Interviewer: The starting design is a 119-residue nanobody: QLQLVETGGGLVKPGGSLRLSCVVSGFRLGFYEMAWVRQAPGKELEWVSSIQDFEGDTYYEDSVKGRFTISTDNAKNTLYLQMSSLKPEDTAVYYCARESLFTPEFDYWGQGTQVTVSS

Its target is an HNH endonuclease from Planctomycetota, or possibly one domain of it: MAKCDEGYLCDVCGQPVERLFESDLYLRYVIGMLDPEVLHTTPERHTKCNPALAQFIVHEKFTPVECVGDFDKRNLDAAFVHQREQLVTRGYERLRELARLDLPIVDYPLPEFRGKFAR

Folding the sequences together gives this model.
């Protein structure tokens, strides 16, 4: 069971993270940013409460998020932004897909990132 | 255009300390996962440590945990590896490397800096 399916509270807004595709923790995990060994100890957070990453989700079912400041994608190289949007949006789609699957957590990442942290 | 330059290697006695630096140009460190990778004489490349983009989470190979610390100074666009309690087994050429945004493979490497731990 994913951590968010158990009603863990967002570390930023204090409200429950109720769906897998609302979880910043699992978004980072499926795109290769987070070691599975630390999933149980890393604070949960809504995707919208991490605008530095959430700004790269470009999906019809996701309300766009703006990031202001040093990480604002509007001030970044267009080719970099495009590549980042492809990765993060695929991660978001993966999370929505996982809701229909009965996979072990170790198999949640996108295929290219499975085994990244195996040492 | 893209360039990673390692410095700070040298000869040090067992138990000593050394700080490696990797000065980066052509991209911003905070947007890419960065790693230190080493190659001992006659051995294969060995991943040592990584620091994640954005959040700056750090990961270490088991044999260096507690002895090595990876960090960045984004203002100087510089990656560091603080090495302490050095052992003869740490003798290697140390490379800094950038992980590709789309795969867990390294797409740019430095020239390397030699670290020799010897009495």
């Amino acid at each position: 069971m994913a951590k968010c399916d158990e009603g863990y509270l967002c570390d930023v807004c204090g409200q429950p993270v109720e769906r897998l595709f609302e979880s910043d923790l699992y978004l980072r995990y499926v795109i290769g940013m987070l070691d599975p060994e630390v999933l149980h100890t890393t604070p949960e957070r809504h995707t919208k409460c991490n605008p530095a990453l959430a700004q790269f989700i470009v999906h019809e079912k996701f309300t766009p998020v703006e990031c202001v400041g040093d990480f604002d994608k509007r001030n970044l190289d267009a080719a970099f932004v495009h590549q980042r949007e492809q990765l993060v949006t695929r991660g978001y789609e993966r999370l929505r897909e996982l809701a229909r699957l009965d996979l072990p957590i170790v198999d949640y990442p996108l295929p290219e990132f499975r085994g990244k942290f195996a040492r | 255009q893209l360039q990673l330059v390692e410095t700070g290697g040298g000869l040090v006695k067992p138990g000593g300390s050394l700080r490696l630096s990797c000065v980066v140009s052509g991209f911003r460190l905070g947007f890419y996962e960065m790693a230190w990778v080493r190659q001992a004489p006659g051995k294969e490349l060995e991943w040592v440590s990584s620091i994640q983009d954005f959040e700056g989470d750090t990961y270490y190979e088991d044999s260096v945990k507690g002895r090595f610390t990876i960090s960045t100074d984004n203002a100087k666009n510089t990656l560091y590896l603080q090495m302490s309690s050095l052992k003869p087994e740490d003798t290697a050429v140390y490379y800094c490397a950038r992980e590709s945004l789309f795969t867990p493979e390294f797409d740019y490497w430095g020239q390397g800096t030699q670290v020799t731990v010897s009495s």

How does the nanobody sit on it?

Designer: The prediction settles on no reliable placement. Every structure and outcome here is computed, and nothing is measured. Residues are numbered sequentially along each chain, without an antibody scheme. Each round makes one change to the template, the best design so far, and is judged against it.

Interviewer: Take E to V at position 55, in the binder's CDR2. Does that variant bind more or less avidly?

Designer: Less avidly, by prediction. An acidic side chain gives way to a small hydrophobic one, but neither design has a dependable pose, so contacts can't explain the drop.

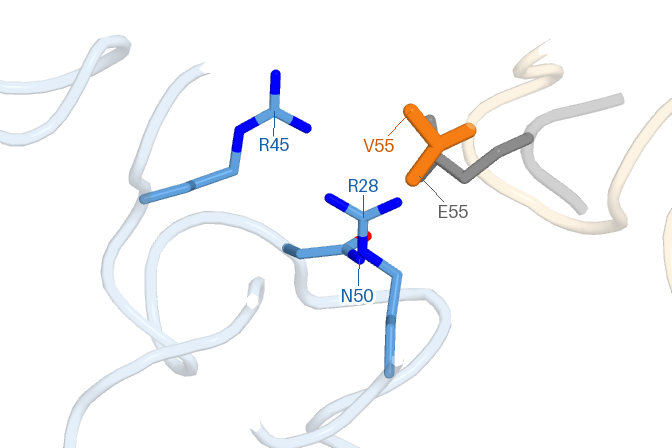
E to V at position 55, with the old side chain gray, the new one orange, and target R28, R45 and N50 blue. Here and below, any dashes link polar atoms that lie close in one sampled model; the text goes by what most predictions agree on, which may be fewer bonds.

Interviewer: Were the binder to carry F to Y at position 54, next door, how would it fare?

Designer: Likely worse than the template. Tyrosine adds only a hydroxyl to the ring. With both placements uncertain, I can't say what that group meets.

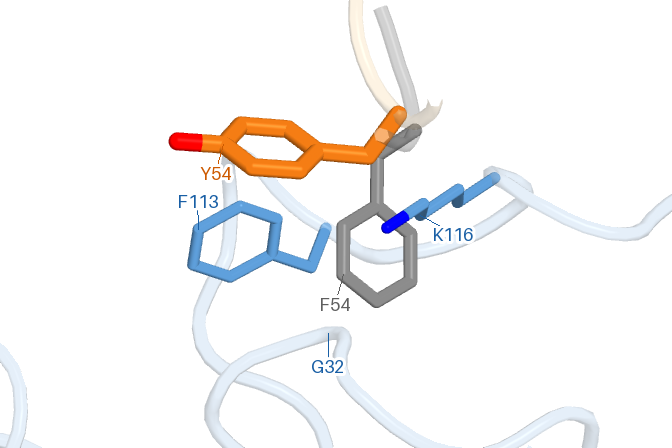
F to Y at position 54, the old binder laid onto the new pose, with target G32, F113 and K116.

Interviewer: If F to L at position 31 goes into CDR1, is the complex more or less stable?

Designer: Far more stable in the model, and this becomes the template. The binder now takes a definite pose, with its L31 against target F71, L76 and F80. Leucine plausibly fits this hydrophobic patch better than a bulky, rigid ring does.

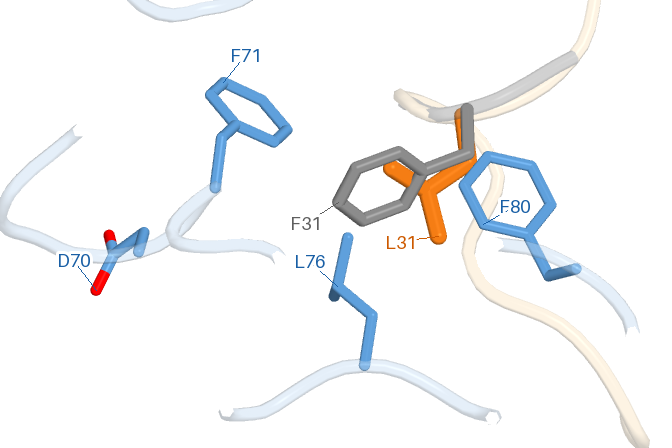
F to L at position 31, with target D70, F71, L76 and F80.

Interviewer: On this new template, is complex formation favored or disfavored by E to V at position 55?

Designer: Strongly disfavored, the prediction says. Binder E55 forms a salt bridge with target R45, and with valine the pose becomes uncertain again. Valine can't pair with arginine, which suggests that the charge helps hold CDR2 in place.

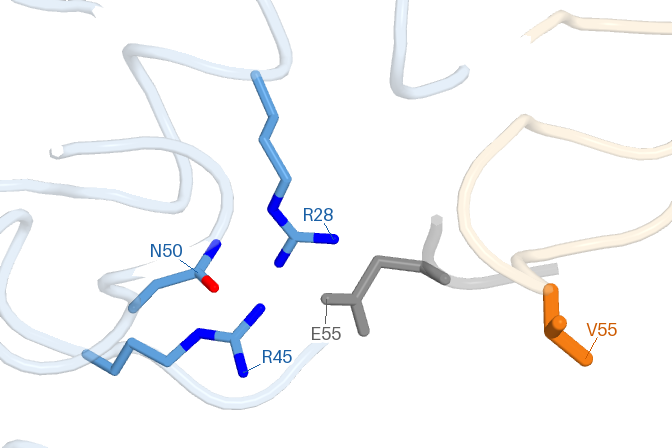
E to V at position 55, the variant laid onto the earlier design's pose, with target R28, R45 and N50.

Interviewer: Does L to I at position 31 make binding more or less avid?

Designer: Much less avid, as computed. Leucine rests on target F71, L76 and F80, while isoleucine leaves no trustworthy placement. The two are the same size, but isoleucine branches closer to the backbone, so shape seems to matter as well as hydrophobicity.

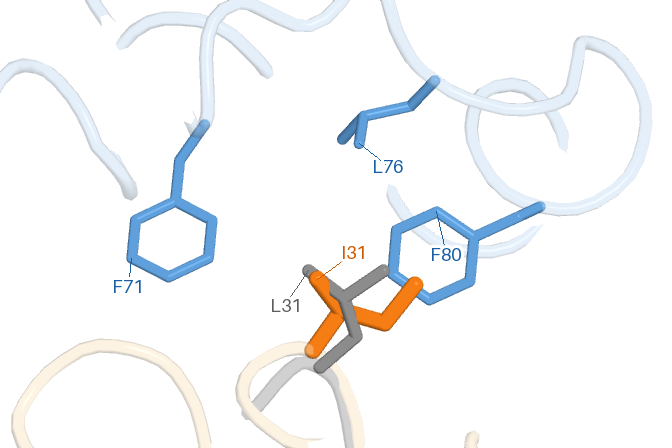
L to I at position 31, with target F71, L76 and F80.

Interviewer: How would the binder fare with Y to K at position 59, in CDR2?

Designer: Likely worse. Tyrosine lies against target D35 and F117 and hydrogen-bonds to the D35 backbone. Lysine keeps both neighbors and trades that bond for a salt bridge with D35, while the backbone of binder L31 gains a hydrogen bond to target R84. Perhaps the new charge pair doesn't repay the cost of taking water away from lysine.

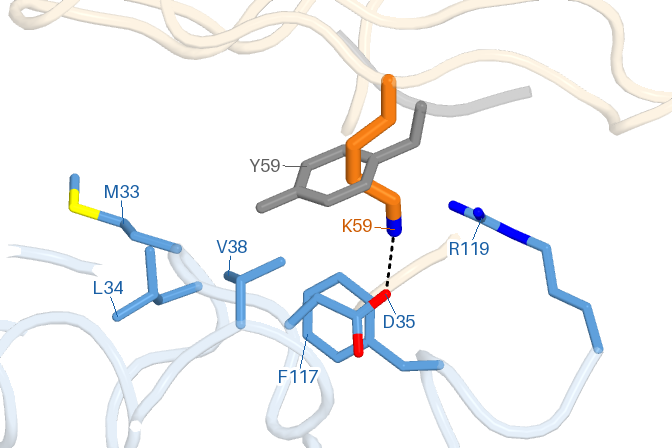
Y to K at position 59, with target M33, D35, V38 and F117.

Interviewer: With F to Q at position 102, in CDR3, is the complex more or less stable?

Designer: Predicted to be far more stable, so Q102 joins L31 in the template. Phenylalanine leans on target Q83 and Q86, whereas glutamine hydrogen-bonds to the Q83 backbone. Elsewhere, binder R28 gains a salt bridge with target D70, the L31 backbone bonds to target R84, and P104 meets target E112, though F54 leaves target R84. A polar link to this helix may let all three loops settle better.

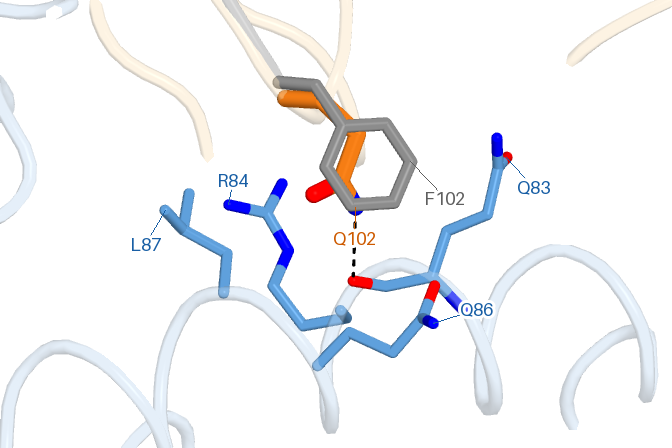
F to Q at position 102, with target Q83, R84, Q86 and L87.

Interviewer: Does D to Y at position 53, in CDR2, favor or disfavor the complex?

Designer: It greatly favors it in the model, and is carried forward too. Aspartate makes a salt bridge with target R84. Tyrosine hydrogen-bonds to that arginine and packs against both it and target M33. Binder Q52 also gains a hydrogen bond to the M33 backbone, and binder F54 reaches target A52 and L53. The likely advantage is keeping a polar link while covering more nonpolar surface.

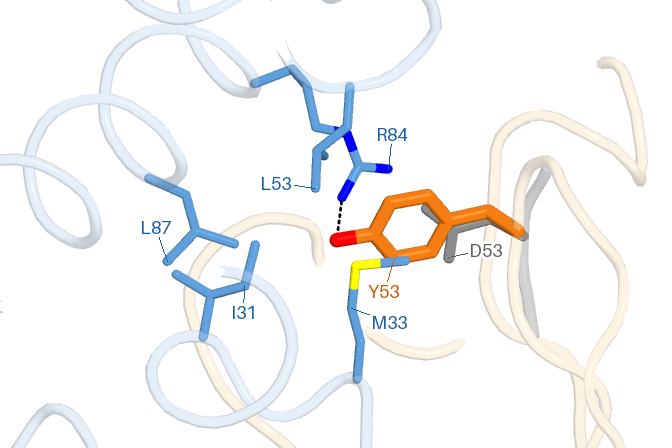
D to Y at position 53, with target I31, M33, L53, R84 and L87.

Interviewer: Is binding more or less avid with G to H at position 30, in CDR1?

Designer: Less avid, according to the prediction. Glycine only grazes target F71. Histidine makes fuller contact, but binder Q52 loses its bond to the target M33 backbone. A side chain here may shift the binder at the expense of CDR2.

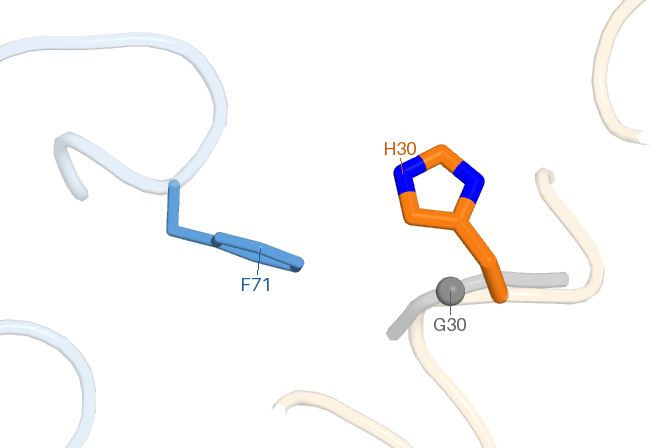
G to H at position 30, with target F71.

Interviewer: Suppose the binder carries Q to L at position 52, in CDR2. How does it fare?

Designer: Likely far worse. Leucine still touches target M33 but lacks the amide that bonds to its backbone. Binder Y59, which in this template also bonds to that backbone, loses its link too. This target loop appears to need a polar partner.

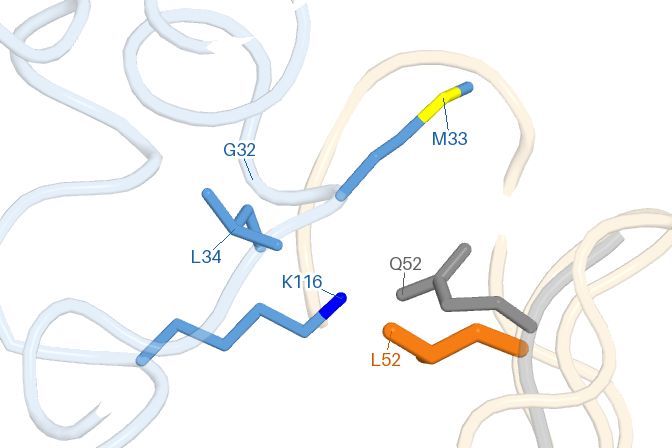
Q to L at position 52, with target G32, M33, L34 and K116.

Interviewer: Would Y to L at position 53 make the complex more or less stable?

Designer: Much less stable, as modelled. Leucine only brushes target M33 and R84, and can't make tyrosine's hydrogen bond to R84. Binder F54 also loses target F56, and Y59 its bond to the M33 backbone. Leucine presumably lacks both the reach and the polar tip this site suits.

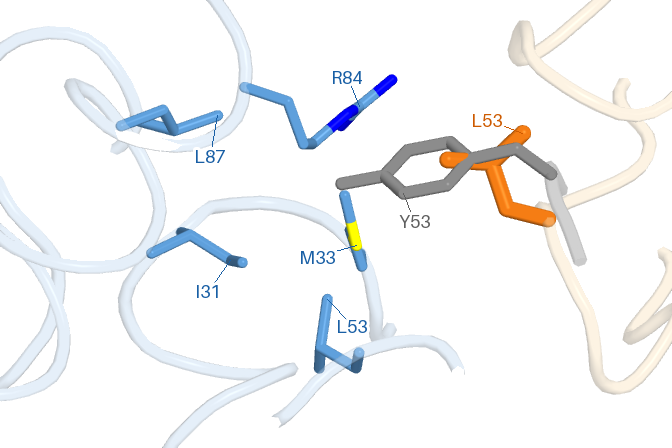
Y to L at position 53, with target I31, M33, L53, R84 and L87.

Interviewer: Is complex formation favored or disfavored by Y to M at position 59?

Designer: Neither; it is predicted to be about the same, and the template keeps tyrosine. Methionine gives up the bond to the target M33 backbone and the contact with D35, and lies against target F117 instead. That bond seems dispensable when other packing is available.

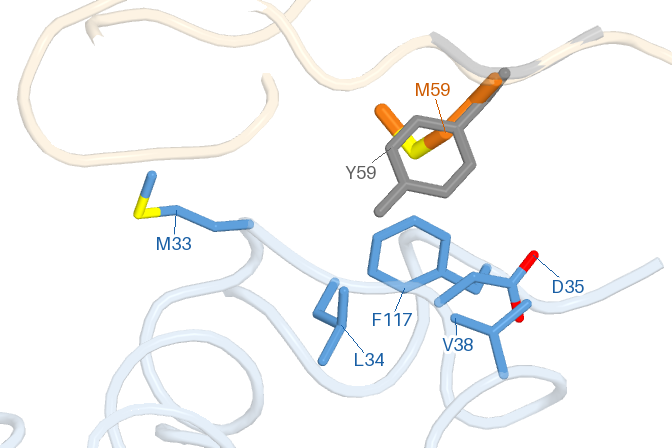
Y to M at position 59, with target M33, D35, V38 and F117.

Interviewer: Does the variant with P to A at position 104, in CDR3, bind more or less avidly?

Designer: About equally, by prediction, so proline stays. Proline contacts target E112, F113 and K116. Alanine keeps the latter two while binder T103 picks up E112, which may compensate for the missing ring.

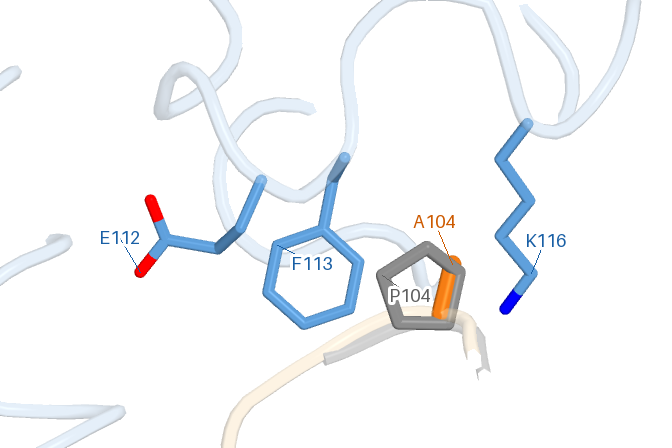
P to A at position 104, with target E112, F113 and K116.

Interviewer: How would the binder do with F to K at position 54?

Designer: Likely far worse. Phenylalanine nestles among target A52, L53, F56 and F71, and with lysine the binder has no reliable pose. Burying a charge among those nonpolar side chains is probably too costly.

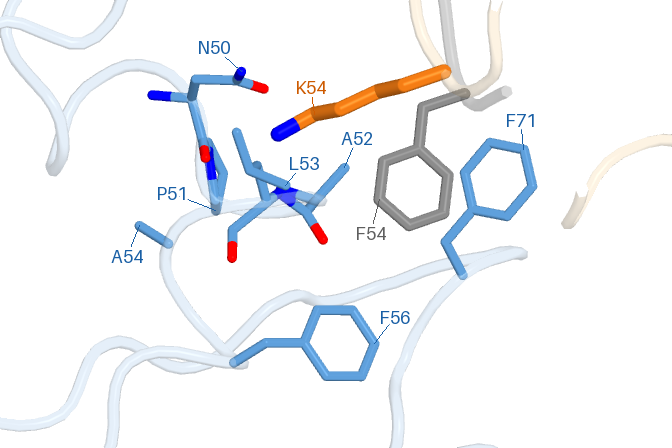
F to K at position 54, the variant laid onto the earlier design's pose, with target A52, L53, F56 and F71.

Interviewer: If E to M at position 33 goes into CDR1, does the complex gain or lose stability?

Designer: It is expected to lose a great deal. Glutamate forms a salt bridge with target K116, which the neutral methionine hardly contacts. Binder W47 also comes off target R119, and Y53 loses its packing on target M33 and its bond to R84. The charge pair may steady a wider part of the interface.

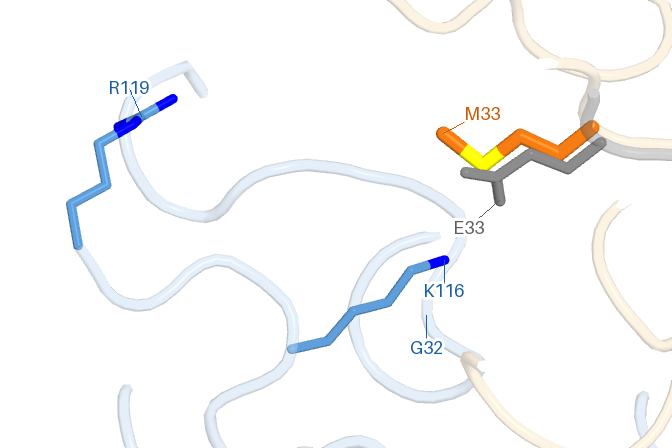
E to M at position 33, with target G32, K116 and R119.

Interviewer: Does G to L at position 30 favor or disfavor binding?

Designer: It heavily disfavors it in the model. Leucine adds contact with target F71, but binder R28 and Q52 lose their bonds to the backbones of target D70 and M33, respectively, and F54 loses target L53. As with histidine, I infer that the loop needs glycine's small size or flexibility more than extra packing.

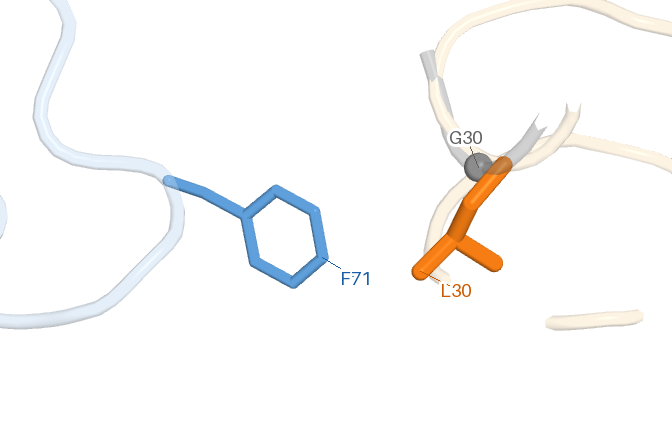
G to L at position 30, with target F71.

Interviewer: And E to D at position 33: more avid or less?

Designer: Far less avid, as computed. Aspartate keeps the charge but is one carbon shorter, and the salt bridge with target K116 dwindles to a glancing contact. Binder Y53 loses its bond to target R84, and F54 its contact with target F56. Taken with methionine, this suggests that both charge and length are needed.

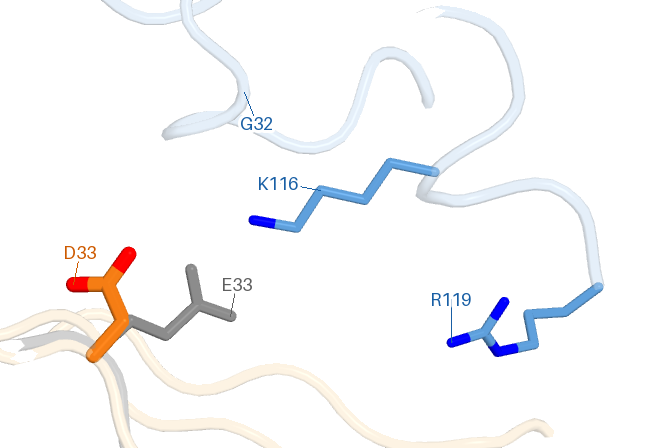
E to D at position 33, with target G32, K116 and R119.

Interviewer: Were the binder to carry Y to P at position 59, how would it compare?

Designer: Likely far worse. Proline touches target D35 and F117 but lacks tyrosine's bond to the M33 backbone. New links appear, from binder Y60 and D62 to target R119 and from binder K65 to target E37. However, binder Q52 and Y53 lose their hydrogen bonds, and F54 loses target F56. Since methionine is tolerated here, proline's constrained backbone may be displacing CDR2.

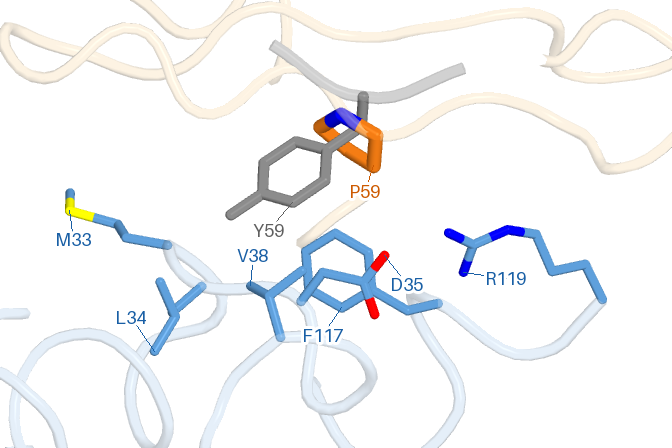
Y to P at position 59, with target M33, D35, F117 and R119.

Interviewer: With Q to A at position 52, is the complex more or less stable?

Designer: Far less stable, the prediction says. Glutamine both packs against target M33 and bonds to its backbone, while alanine scarcely reaches it. Leucine keeps the packing and also fares poorly, so the missing amide is the likely common cause.

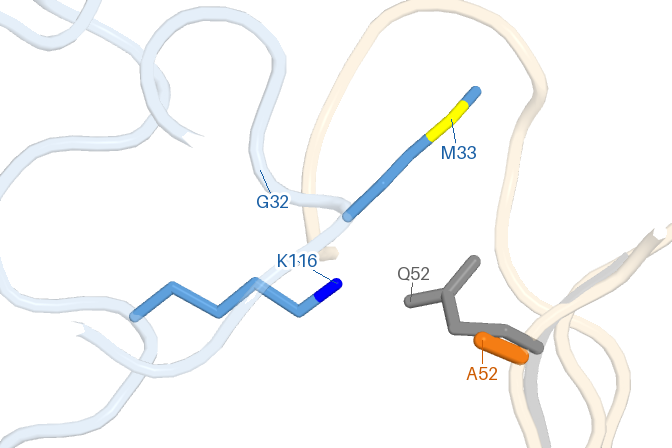
Q to A at position 52, with target G32, M33 and K116.

Interviewer: Which design comes out best overall?

Designer: The template carrying F to L at position 31, D to Y at position 53 and F to Q at position 102. It has a confidently modelled interface and is predicted to bind far better than the start. Its sequence is: QLQLVETGGGLVKPGGSLRLSCVVSGFRLGLYEMAWVRQAPGKELEWVSSIQYFEGDTYYEDSVKGRFTISTDNAKNTLYLQMSSLKPEDTAVYYCARESLQTPEFDYWGQGTQVTVSS

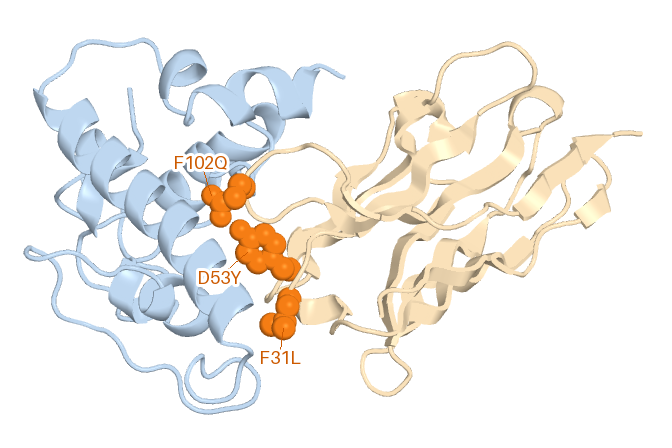
The whole final complex, target pale blue and binder pale orange, with the side chains that differ from the start as orange spheres.

Interviewer: So what does this target want from a binder?

Designer: The predictions favor well-fitted hydrophobic side chains at two binder positions: leucine at 31 against target F71, L76 and F80, and phenylalanine at 54 against target A52, L53, F56 and F71. Tyrosine at 53 combines packing with a hydrogen bond to target R84. Glutamines at 52 and 102 bond to the target backbone at M33 and Q83, and glutamates at 33 and 55 pair with target K116 and R45. Binder R28, D57 and E99 form further salt bridges, with target D70, R28 and K116 respectively, though no round tests them.

There is some freedom at 59, which accepts methionine, and at 104, which accepts alanine. The predictions argue against bulk at 30, isoleucine or phenylalanine at 31, lysine at 54, and lysine or proline at 59. They also disfavor removing either acid at 33 and 55, shortening the one at 33, or stripping the polar groups from 52 and 53. An added contact tends not to pay when it costs the hydrogen bonds and packing of binder residues 52 to 54.